The starting design was an 86-residue minibinder that rested against its target, thiamine phosphate synthase from Halobacillus, mainly through two helices and a C-terminal loop.

Target sequence: MEFHVVSNGYWPIKQFSDKIAPLYGGEVFFHIREKQKTAKEISLGIFEMRERGVAPERIVINDRADIAHCFGSGGVQLSNQSLSVTDVRHYFPSLRVGKSVHSINEAQQAENEGADYVMFGHIYSTFSKPGKEPQGLKGLADLTDSVTLPVIAIGGIKPEHASEIRRAGATGIAAISGLLDADDAVKRYQSYKKGWCSR

Starting binder sequence: HHNYPGYPSYKVKGGGVEIELIKLGDEWAVILKIRNKGGVVVYDEEFKVPEINAKVTIYNVLMKYVESPDLVEKVMEFVAEVVEPR

Folding the sequences together gives this model.
Amino acid sequence: MEFHVVSNGYWPIKQFSDKIAPLYGGEVFFHIREKQKTAKEISLGIFEMRERGVAPERIVINDRADIAHCFGSGGVQLSNQSLSVTDVRHYFPSLRVGKSVHSINEAQQAENEGADYVMFGHIYSTFSKPGKEPQGLKGLADLTDSVTLPVIAIGGIKPEHASEIRRAGATGIAAISGLLDADDAVKRYQSYKKGWCSR
Amino acid sequence: HHNYPGYPSYKVKGGGVEIELIKLGDEWAVILKIRNKGGVVVYDEEFKVPEINAKVTIYNVLMKYVESPDLVEKVMEFVAEVVEPR
């Protein structure tokens, strides 16, 4: 199971880093998703992880390929507001490129452009919004059938959902509050792993 | 709330916090009322904030006036889902 932890965008970087530090020795991907933080603030997060032995490819910067490249992160997560996968691969060829997608067409386009993986959600709803439905397990299964890339599922996924996500063909799970709200991040991560390995 | 007819609106109430978020294009109107454990209103404001700043601005207000860290994070789960679904 590939497991991705995403920052919530409102904690100070140090608070996020302190919360996830017990996971640094594991096979976890750490996403710094901080739209209003400065390059300097984001770089301090990268520096801390790298100094503590986190491999570059496990450090993922949302949007800012330049920050990832300049400060020794190995990954970037792109949205529809970001530079294209094609451009990032051309100008930052050392980065592992993830693309956030919401449809089969977007996933196939990301694959054609050479993304290394896609992130797909929301799978489950935690708060309903007018005119916005969750993708669901069928949507996930249809998406995983449509591309050959690794698919990371996100949105409302709890440990008890993990086996269904695996059976739908996902490679892994991404969590924000699902991990960050836990008193014990390691125990919560282990519960996701246990759920993933269950029947 | 009624000052913004026809705009998408989302609200939650609990634990002495009442918050309403109204999407105004690239901005959000935030209507936020906070009562302490004694029932006294300690914050009651309406403000507009650019979408990119909404989560941090709301979080900073909650951290200043809400005593329970668990309640702050529960409200912020709602805010994050509404402002920037993942």
């Amino acid at each position: 199971m590939e497991f991705h932890v995403v920052s919530n965008g409102y904690w100070p970087i140090k608070q996020f880093s302190d919360k996830i530090a017990p996971l640094y020795g594991g096979e976890v991907f750490f996403h710094i998703r901080e739209k209003q933080k400065t390059a300097k603030e984001i770089s301090l997060g990268i520096f801390e992880m790298r100094e503590r032995g986190v491999a570059p490819e496990r450090i993922v910067i949302n949007d800012r390929a330049d920050i990832a490249h300049c400060f020794g992160s190995g990954g970037v997560q792109l949205s529809n507001q970001s530079l294209s996968v094609t451009d990032v691969r051309h100008y930052f060829p050392s980065l592992r490129v993830g693309k956030s997608v919401h449809s089969i067409n977007e996933a196939q386009q990301a694959e054609n452009e050479g993304a290394d993986y896609v992130m797909f959600g929301h799978i489950y709803s935690t708060f309903s919004k007018p005119g916005k439905e969750p993708q669901g397990l069928k949507g996930l299964a249809d998406l995983t059938d449509s591309v050959t890339l690794p698919v990371i599922a996100i949105g409302g996924i709890k440990p008890e959902h993990a086996s269904e996500i695996r059976r739908a063909g996902a490679t892994g799970i991404a969590a924000i509050s699902g991990l960050l709200d836990a008193d014990d991040a390691v125990k919560r991560y282990q519960s996701y792993k246990k759920g993933w390995c269950s029947r | 709330h009624h000052n913004y007819p026809g705009y998408p609106s989302y609200k939650v109430k609990g634990g002495g916090v009442e918050i309403e978020l109204i999407k105004l294009g690239d901005e959000w109107a935030v209507i936020l009322k906070i009562r302490n454990k004694g029932g006294v209103v300690v914050y009651d404001e309406e403000f507009k904030v650019p979408e990119i700043n909404a989560k941090v601005t709301i979080y900073n207000v909650l951290m200043k006036y809400v005593e329970s860290p668990d309640l702050v994070e529960k409200v912020m789960e709602f805010v994050a889902e509404v402002v920037e679904p993942r």

The binder's first helix lay along target loops carrying Tyr10, Trp11 and Lys35. Its second helix stretched from those two aromatic residues toward target Phe127, and its tail met target Arg33. All structures and binding outcomes described here were computed, not measured. Each step was compared with the parent sequence, meaning the best design up to that point.

## Step 1: An amide at position 81

Glu81→Asn was disfavored by the calculation. On the binder's second helix, the glutamate had hydrogen-bonded to target Thr126 and leaned against target Phe127. Asparagine is shorter and may have fallen short of that loop, although the variant could not be placed reliably enough to check.

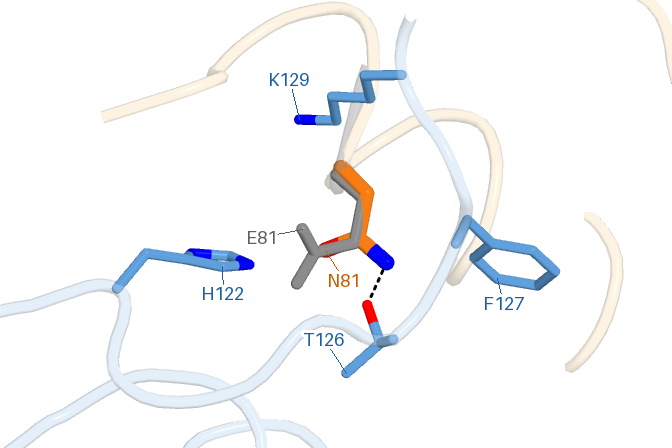
Glu81→Asn, with the old side chain in gray, the new one in orange, and target His122, Thr126, Phe127 and Lys129 in blue. Dashes in these pictures mark polar contacts in a single prediction; the discussion ignores those that don't recur across predictions.

## Step 2: Methionine at position 59

With Tyr59→Met, the binder was predicted to bind more weakly. This first-helix tyrosine had nestled against target Tyr10 and Trp11. No dependable pose emerged for the variant, but a flexible methionine is plausibly a poorer partner for those rings than a broad, flat aromatic side chain.

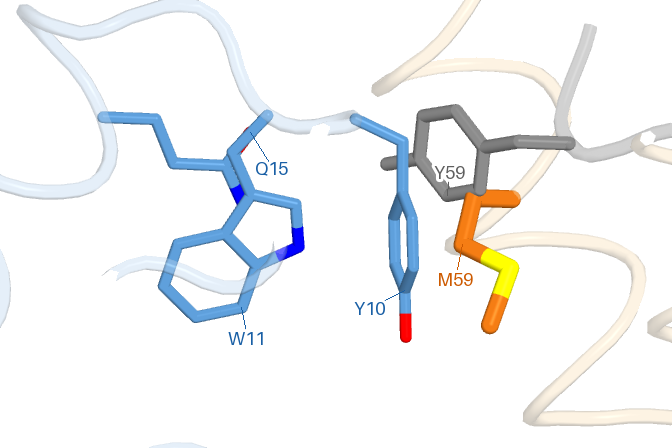
Tyr59→Met beside target Tyr10, Trp11 and Gln15.

## Step 3: Positions 55, 59 and 84

The predicted effect of combining Lys55→Glu, Tyr59→Lys and Glu84→Asp was negative. Binder Lys55 had donated a hydrogen bond to the backbone of target Asn8, which a carboxylate cannot do. The changes also removed the ring at binder position 59 and shortened the acid that paired with target Arg33. The resulting pose was uncertain, and no single change could be blamed.

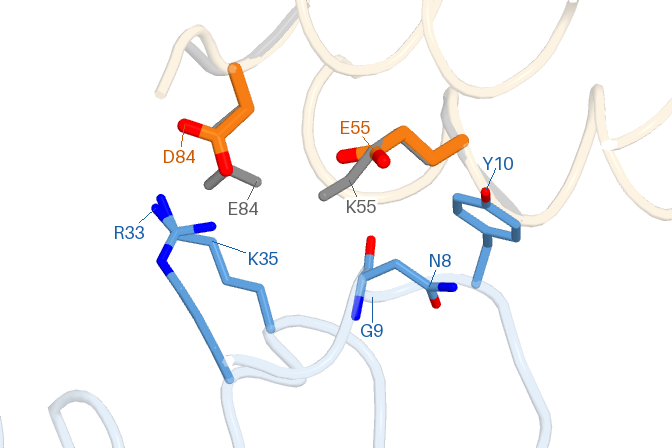
Glu84→Asp and Lys55→Glu, overlaid on the parent's pose, with target Asn8, Tyr10, Arg33 and Lys35.

## Step 4: Valine at position 52

Ile52→Val left predicted binding essentially unchanged. Both branched side chains touched target Lys35 from the first helix, so isoleucine's extra carbon appeared to add little. The starting design remained the parent sequence.

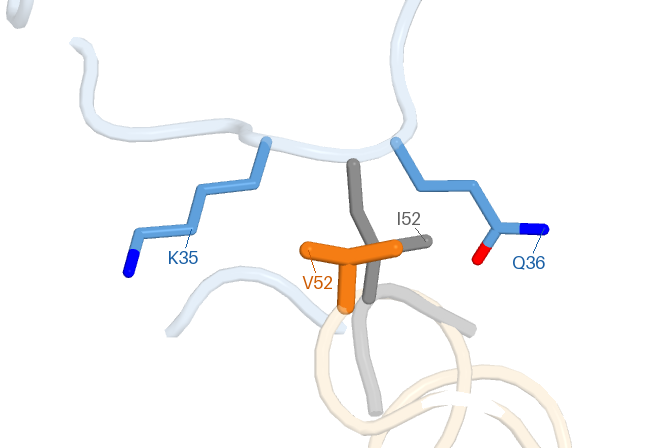
Ile52→Val next to target Lys35 and Gln36.

## Step 5: Isoleucine at the C-terminus

Arg86→Ile was strongly favored by the calculation. The arginine had only grazed target Arg33 and His122, whereas isoleucine settled against target His122, Ile154 and Ile176 and made a backbone hydrogen bond to target His102. Binder Glu84 also gained a backbone hydrogen bond to target Arg33, while binder Val82 lost its own to target Lys129.

A nonpolar side chain probably suited the target's isoleucines much better, and it removed a positive charge from beside target Arg33. The change was carried forward.

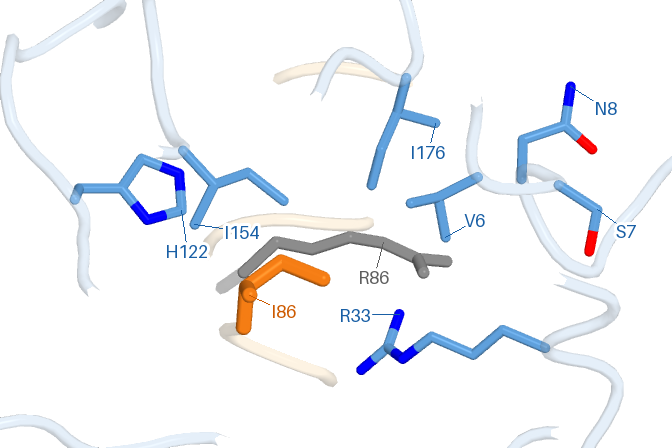
Arg86→Ile among target Val6, Arg33, His122, Ile154 and Ile176.

## Step 6: Positions 81, 84 and 86

A variant carrying Glu81→Arg, Glu84→Ala and Ile86→Thr was predicted to bind far more weakly, and its placement was unreliable. Alanine could not keep the salt bridge to target Arg33, threonine offered less nonpolar surface to target Ile154 and Ile176, and arginine reversed the charge near target Lys129. Any of these could have contributed.

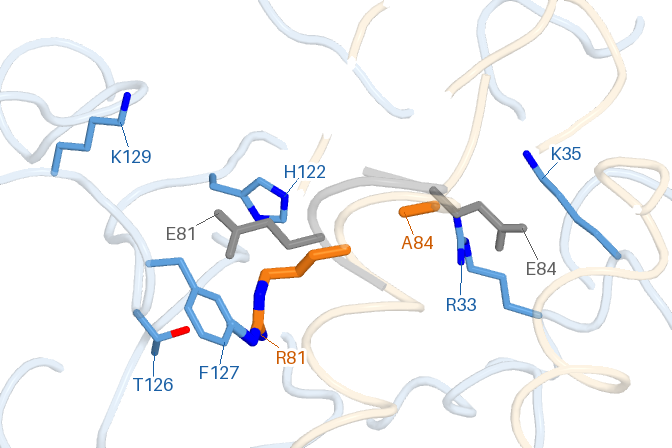
Glu81→Arg and Glu84→Ala with target Arg33, Lys35, Thr126, Phe127 and Lys129.

## Step 7: Tyrosine at position 55

For Lys55→Tyr, the predicted effect was sharply negative. The slender lysine had reached the backbone of target Asn8, despite the like charge of target Arg33 nearby. A rigid ring may have been unable to fit there and keep that hydrogen bond, though there was no trustworthy model of the complex to confirm it.

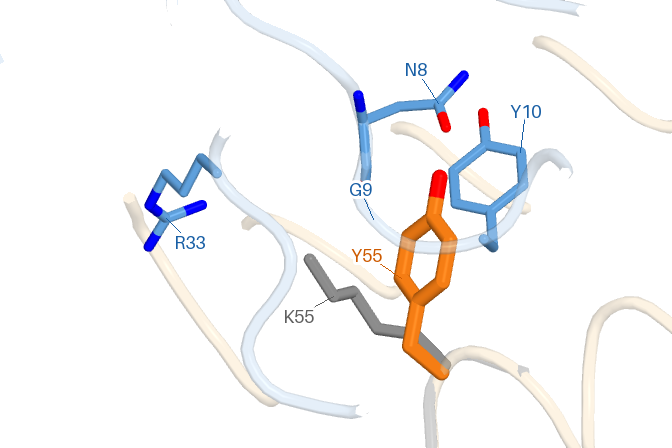
Lys55→Tyr, superimposed on the parent's pose, near target Asn8, Gly9, Tyr10 and Arg33.

## Step 8: Positions 73, 78 and 84

Together, Glu73→Asp, Phe78→Ile and Glu84→Tyr were heavily disfavored. In the parent sequence, Glu73 had hydrogen-bonded to target Tyr10 and Trp11, Phe78 had lain against target Phe127, and Glu84 had paired with target Arg33. Lost reach, lost aromatic contact and lost charge were all possible causes, and the calculation found no convincing arrangement for the variant.

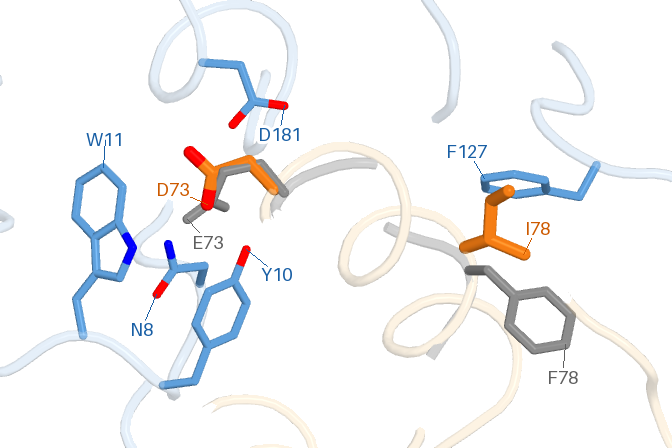
Glu73→Asp and Phe78→Ile, laid onto the parent's pose, with target Tyr10, Trp11, Phe127 and Asp181.

## Step 9: Aspartate at position 84

With Glu84→Asp alone, the binder was predicted to bind more tightly. Glutamate had touched target Arg33 and Lys35 but formed a salt bridge only with the arginine. Aspartate paired with both, suggesting that the shorter side chain held its charge in a better spot between them. Asp84 joined the parent sequence. The same change had been part of the disfavored step 3, a reminder that a combination says little about each of its members.

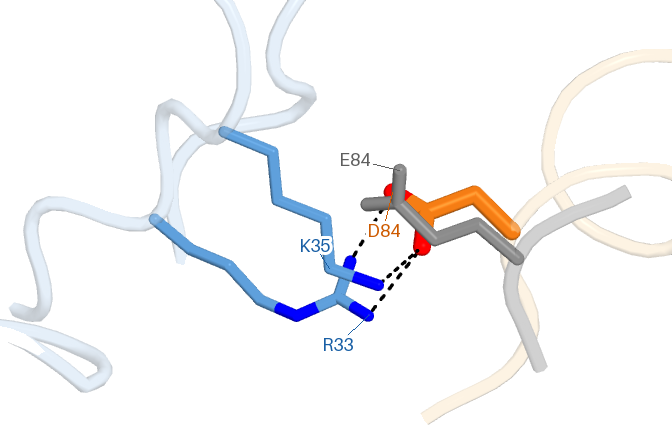
Glu84→Asp alongside target Arg33 and Lys35.

## Step 10: Histidine at position 81

The calculation was indifferent to Glu81→His. Histidine gave up the hydrogen bonds to target Thr126 and Lys129, but stayed against target Phe127 and added contact with target His122. The ring's contacts may have offset the loss. The parent sequence kept Glu81.

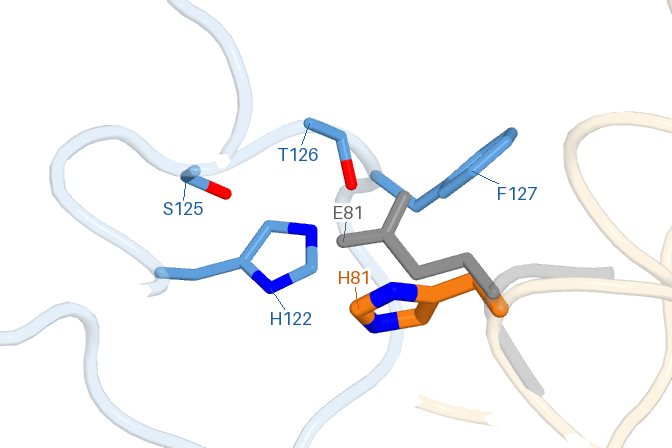
Glu81→His near target His122, Ser125, Thr126 and Phe127.

## Step 11: Positions 10, 77 and 85

The binder changes Tyr10→His, Glu77→Asn and Pro85→Gln had a large negative predicted effect. Position 10, on the first strand, lost touch with target Lys129. Position 77 traded a hydrogen bond with target Ser177 for one with target Asp181, and position 85 lost its backbone hydrogen bond to target Arg33.

Elsewhere, binder Glu73 lost its hydrogen bonds to target Tyr10 and Trp11, and new contacts with target Gln36 and Ser125 did not compensate. Removing proline may have loosened the tail, but that change was never tested alone.

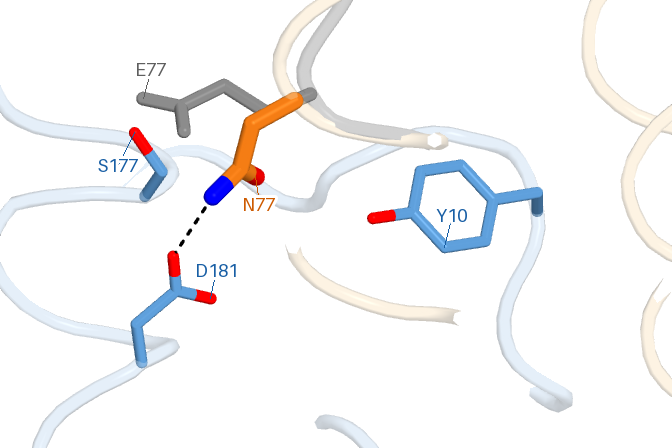
Glu77→Asn with target Tyr10, Ser177 and Asp181.

## Step 12: Leucine at position 69

Pro69→Leu made no appreciable difference to the prediction and was not kept. Neither residue made lasting contact with the target from this second-helix position. Binder Glu73 again lost its hydrogen bonds to target Tyr10 and Trp11, now touching target Asp181, which hinted that those bonds mattered little.

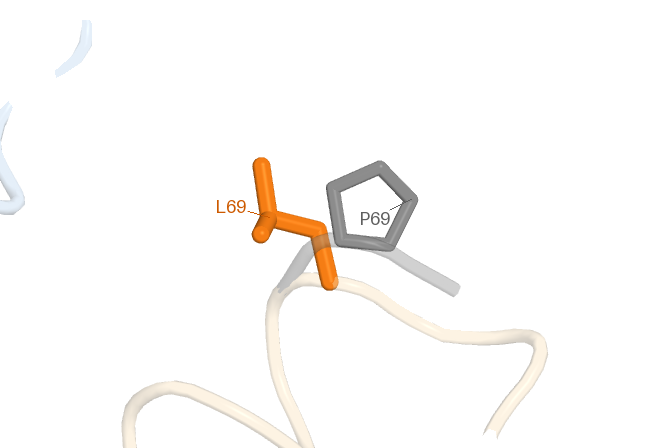
Pro69→Leu, with no target residue near enough to be drawn.

## Step 13: Histidine at position 55

Much weaker binding was predicted for Lys55→His. Histidine still lay against target Gly9 and Tyr10, but hydrogen-bonded to the backbone of target Gly9 instead of Asn8. Binder Glu73 shifted as it had in the neutral step 12, so the likelier cause was the loss of lysine itself. Neither ring tried here seemed able to stand in for a charged amine on a long, flexible arm.

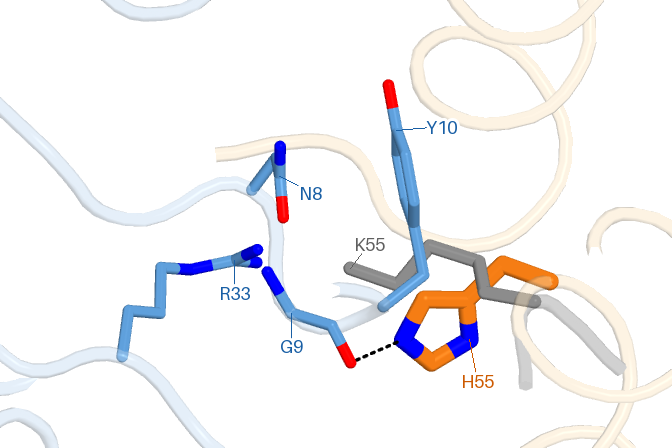
Lys55→His beside target Asn8, Gly9, Tyr10 and Arg33.

## Step 14: Valine at position 73

Glu73→Val was neither favored nor disfavored, and the parent sequence stayed as it was. Valine touched target Asp181 and abandoned the glutamate's contacts with target Tyr10 and Trp11. Either those contacts were worth little, or their loss was balanced by removing a negative charge from beside the target's aspartate.

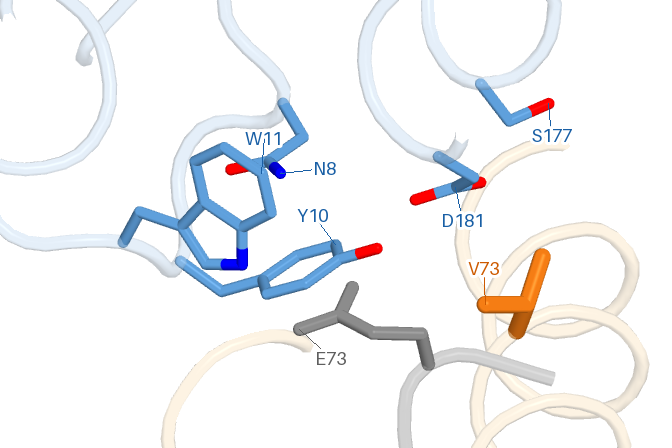
Glu73→Val near target Tyr10, Trp11, Ser177 and Asp181.

## Step 15: Positions 73, 76 and 86

Glu73→Ala, Met76→Gln and Ile86→Arg were strongly disfavored as a set, and no reliable pose was found. Restoring arginine undid step 5, putting a charge where isoleucine had met target Arg33, Ile154 and Ile176, which made it a leading suspect. Swapping the methionine that rested on target Tyr10 for a polar glutamine may also have hurt.

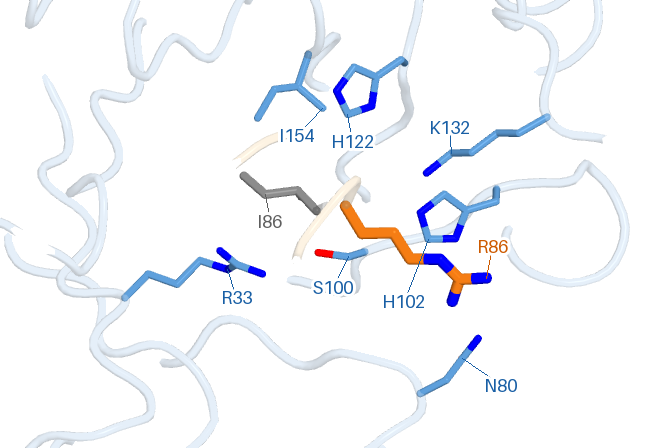
Ile86→Arg, overlaid on the parent's pose, among target Arg33, His102, His122 and Ile154.

## Step 16: Positions 52, 70 and 86

The combination of Ile52→Val, Asp70→Lys and Ile86→Tyr had a positive predicted effect. Binder Val52 kept the contact with target Lys35. On the second helix, where Asp70 had found no steady partner, lysine formed a salt bridge with target Asp183. Binder Tyr86 retained the contacts with target Arg33, His102 and Ile154, and exchanged target Ile176 for Val6 and Met119, while binder Pro85 lost its backbone hydrogen bond to target Arg33.

Since valine alone had been neutral in step 4, the new charge pair, the larger ring or both probably explained the gain. All three changes entered the parent sequence.

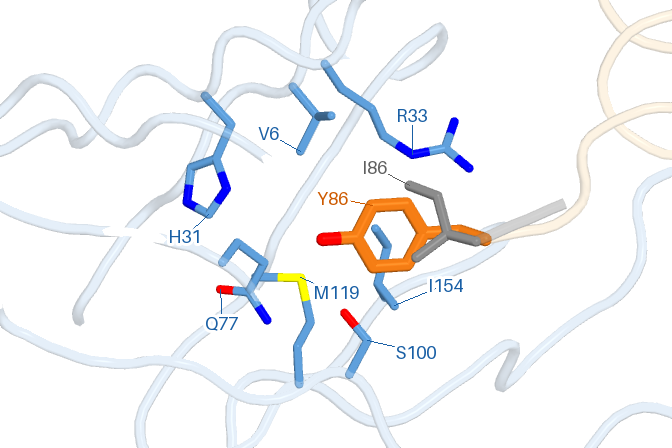
Ile86→Tyr surrounded by target Val6, His31, Arg33, Met119 and Ile154.

## Step 17: Positions 56, 82 and 86

After Val56→Arg, Val82→Tyr and Tyr86→Asn, the binder was predicted to bind much more weakly and could not be positioned with confidence. Binder Val56 had sat against target Tyr10 and Gln36, where arginine may have been too bulky, while binder Val82 had only brushed target Lys129. A small, polar asparagine was also unlikely to replace the ring against target Val6, Met119 and Ile154. The individual effects could not be separated.

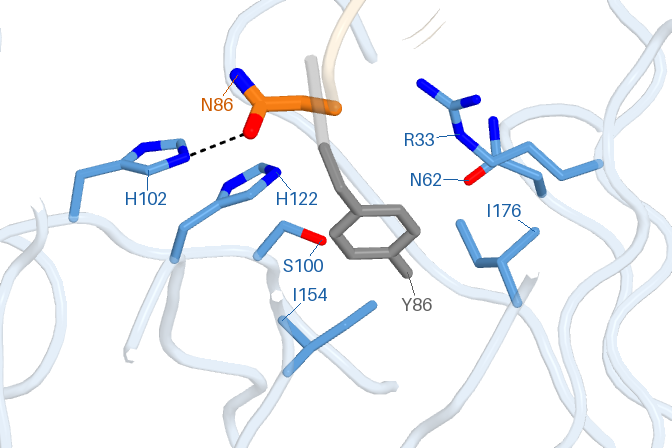
Tyr86→Asn with target Arg33, His102, His122, Ile154 and Ile176.

## The resulting design

The best design overall came from step 16. It differed from the start by Ile52→Val, Asp70→Lys, Glu84→Asp and Arg86→Tyr, and was predicted to bind far more tightly, with a confidently modelled interface.

Final binder sequence: HHNYPGYPSYKVKGGGVEIELIKLGDEWAVILKIRNKGGVVVYDEEFKVPEVNAKVTIYNVLMKYVESPKLVEKVMEFVAEVVDPY

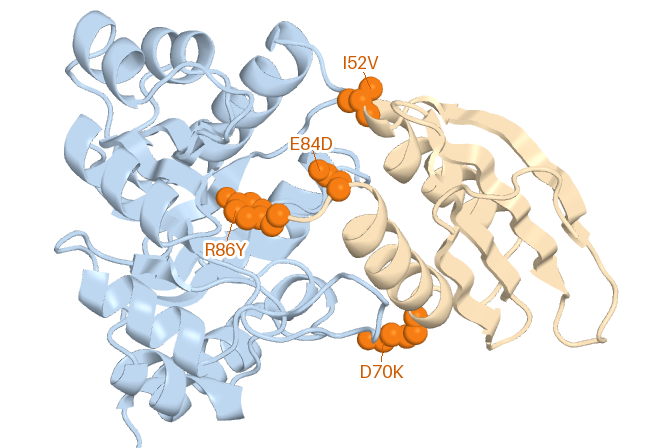
The whole final complex, with the target in pale blue, the binder in pale orange and the side chains that differ from the start as orange spheres.

## What this target wants from a binder

The predictions most clearly favored a substantial hydrophobic or aromatic side chain at binder position 86, facing the patch around target Ile154. Nearby, they preferred a short acid at position 84, paired with target Arg33 and Lys35. On the first helix, they favored lysine at position 55, reaching the backbone of target Asn8, and tyrosine at position 59, against target Tyr10 and Trp11. Lysine at position 70, opposite target Asp183, may have helped but was never tested alone.

Binder positions 52, 69 and 73 tolerated the single changes tried, and position 81 accepted glutamate or histidine against target Phe127. The predictions argued against arginine at 86, tyrosine or histidine at 55, methionine at 59 and asparagine at 81. Small polar residues at 86 and removal of the acid at 84 also looked unpromising, although that evidence came only from combined changes.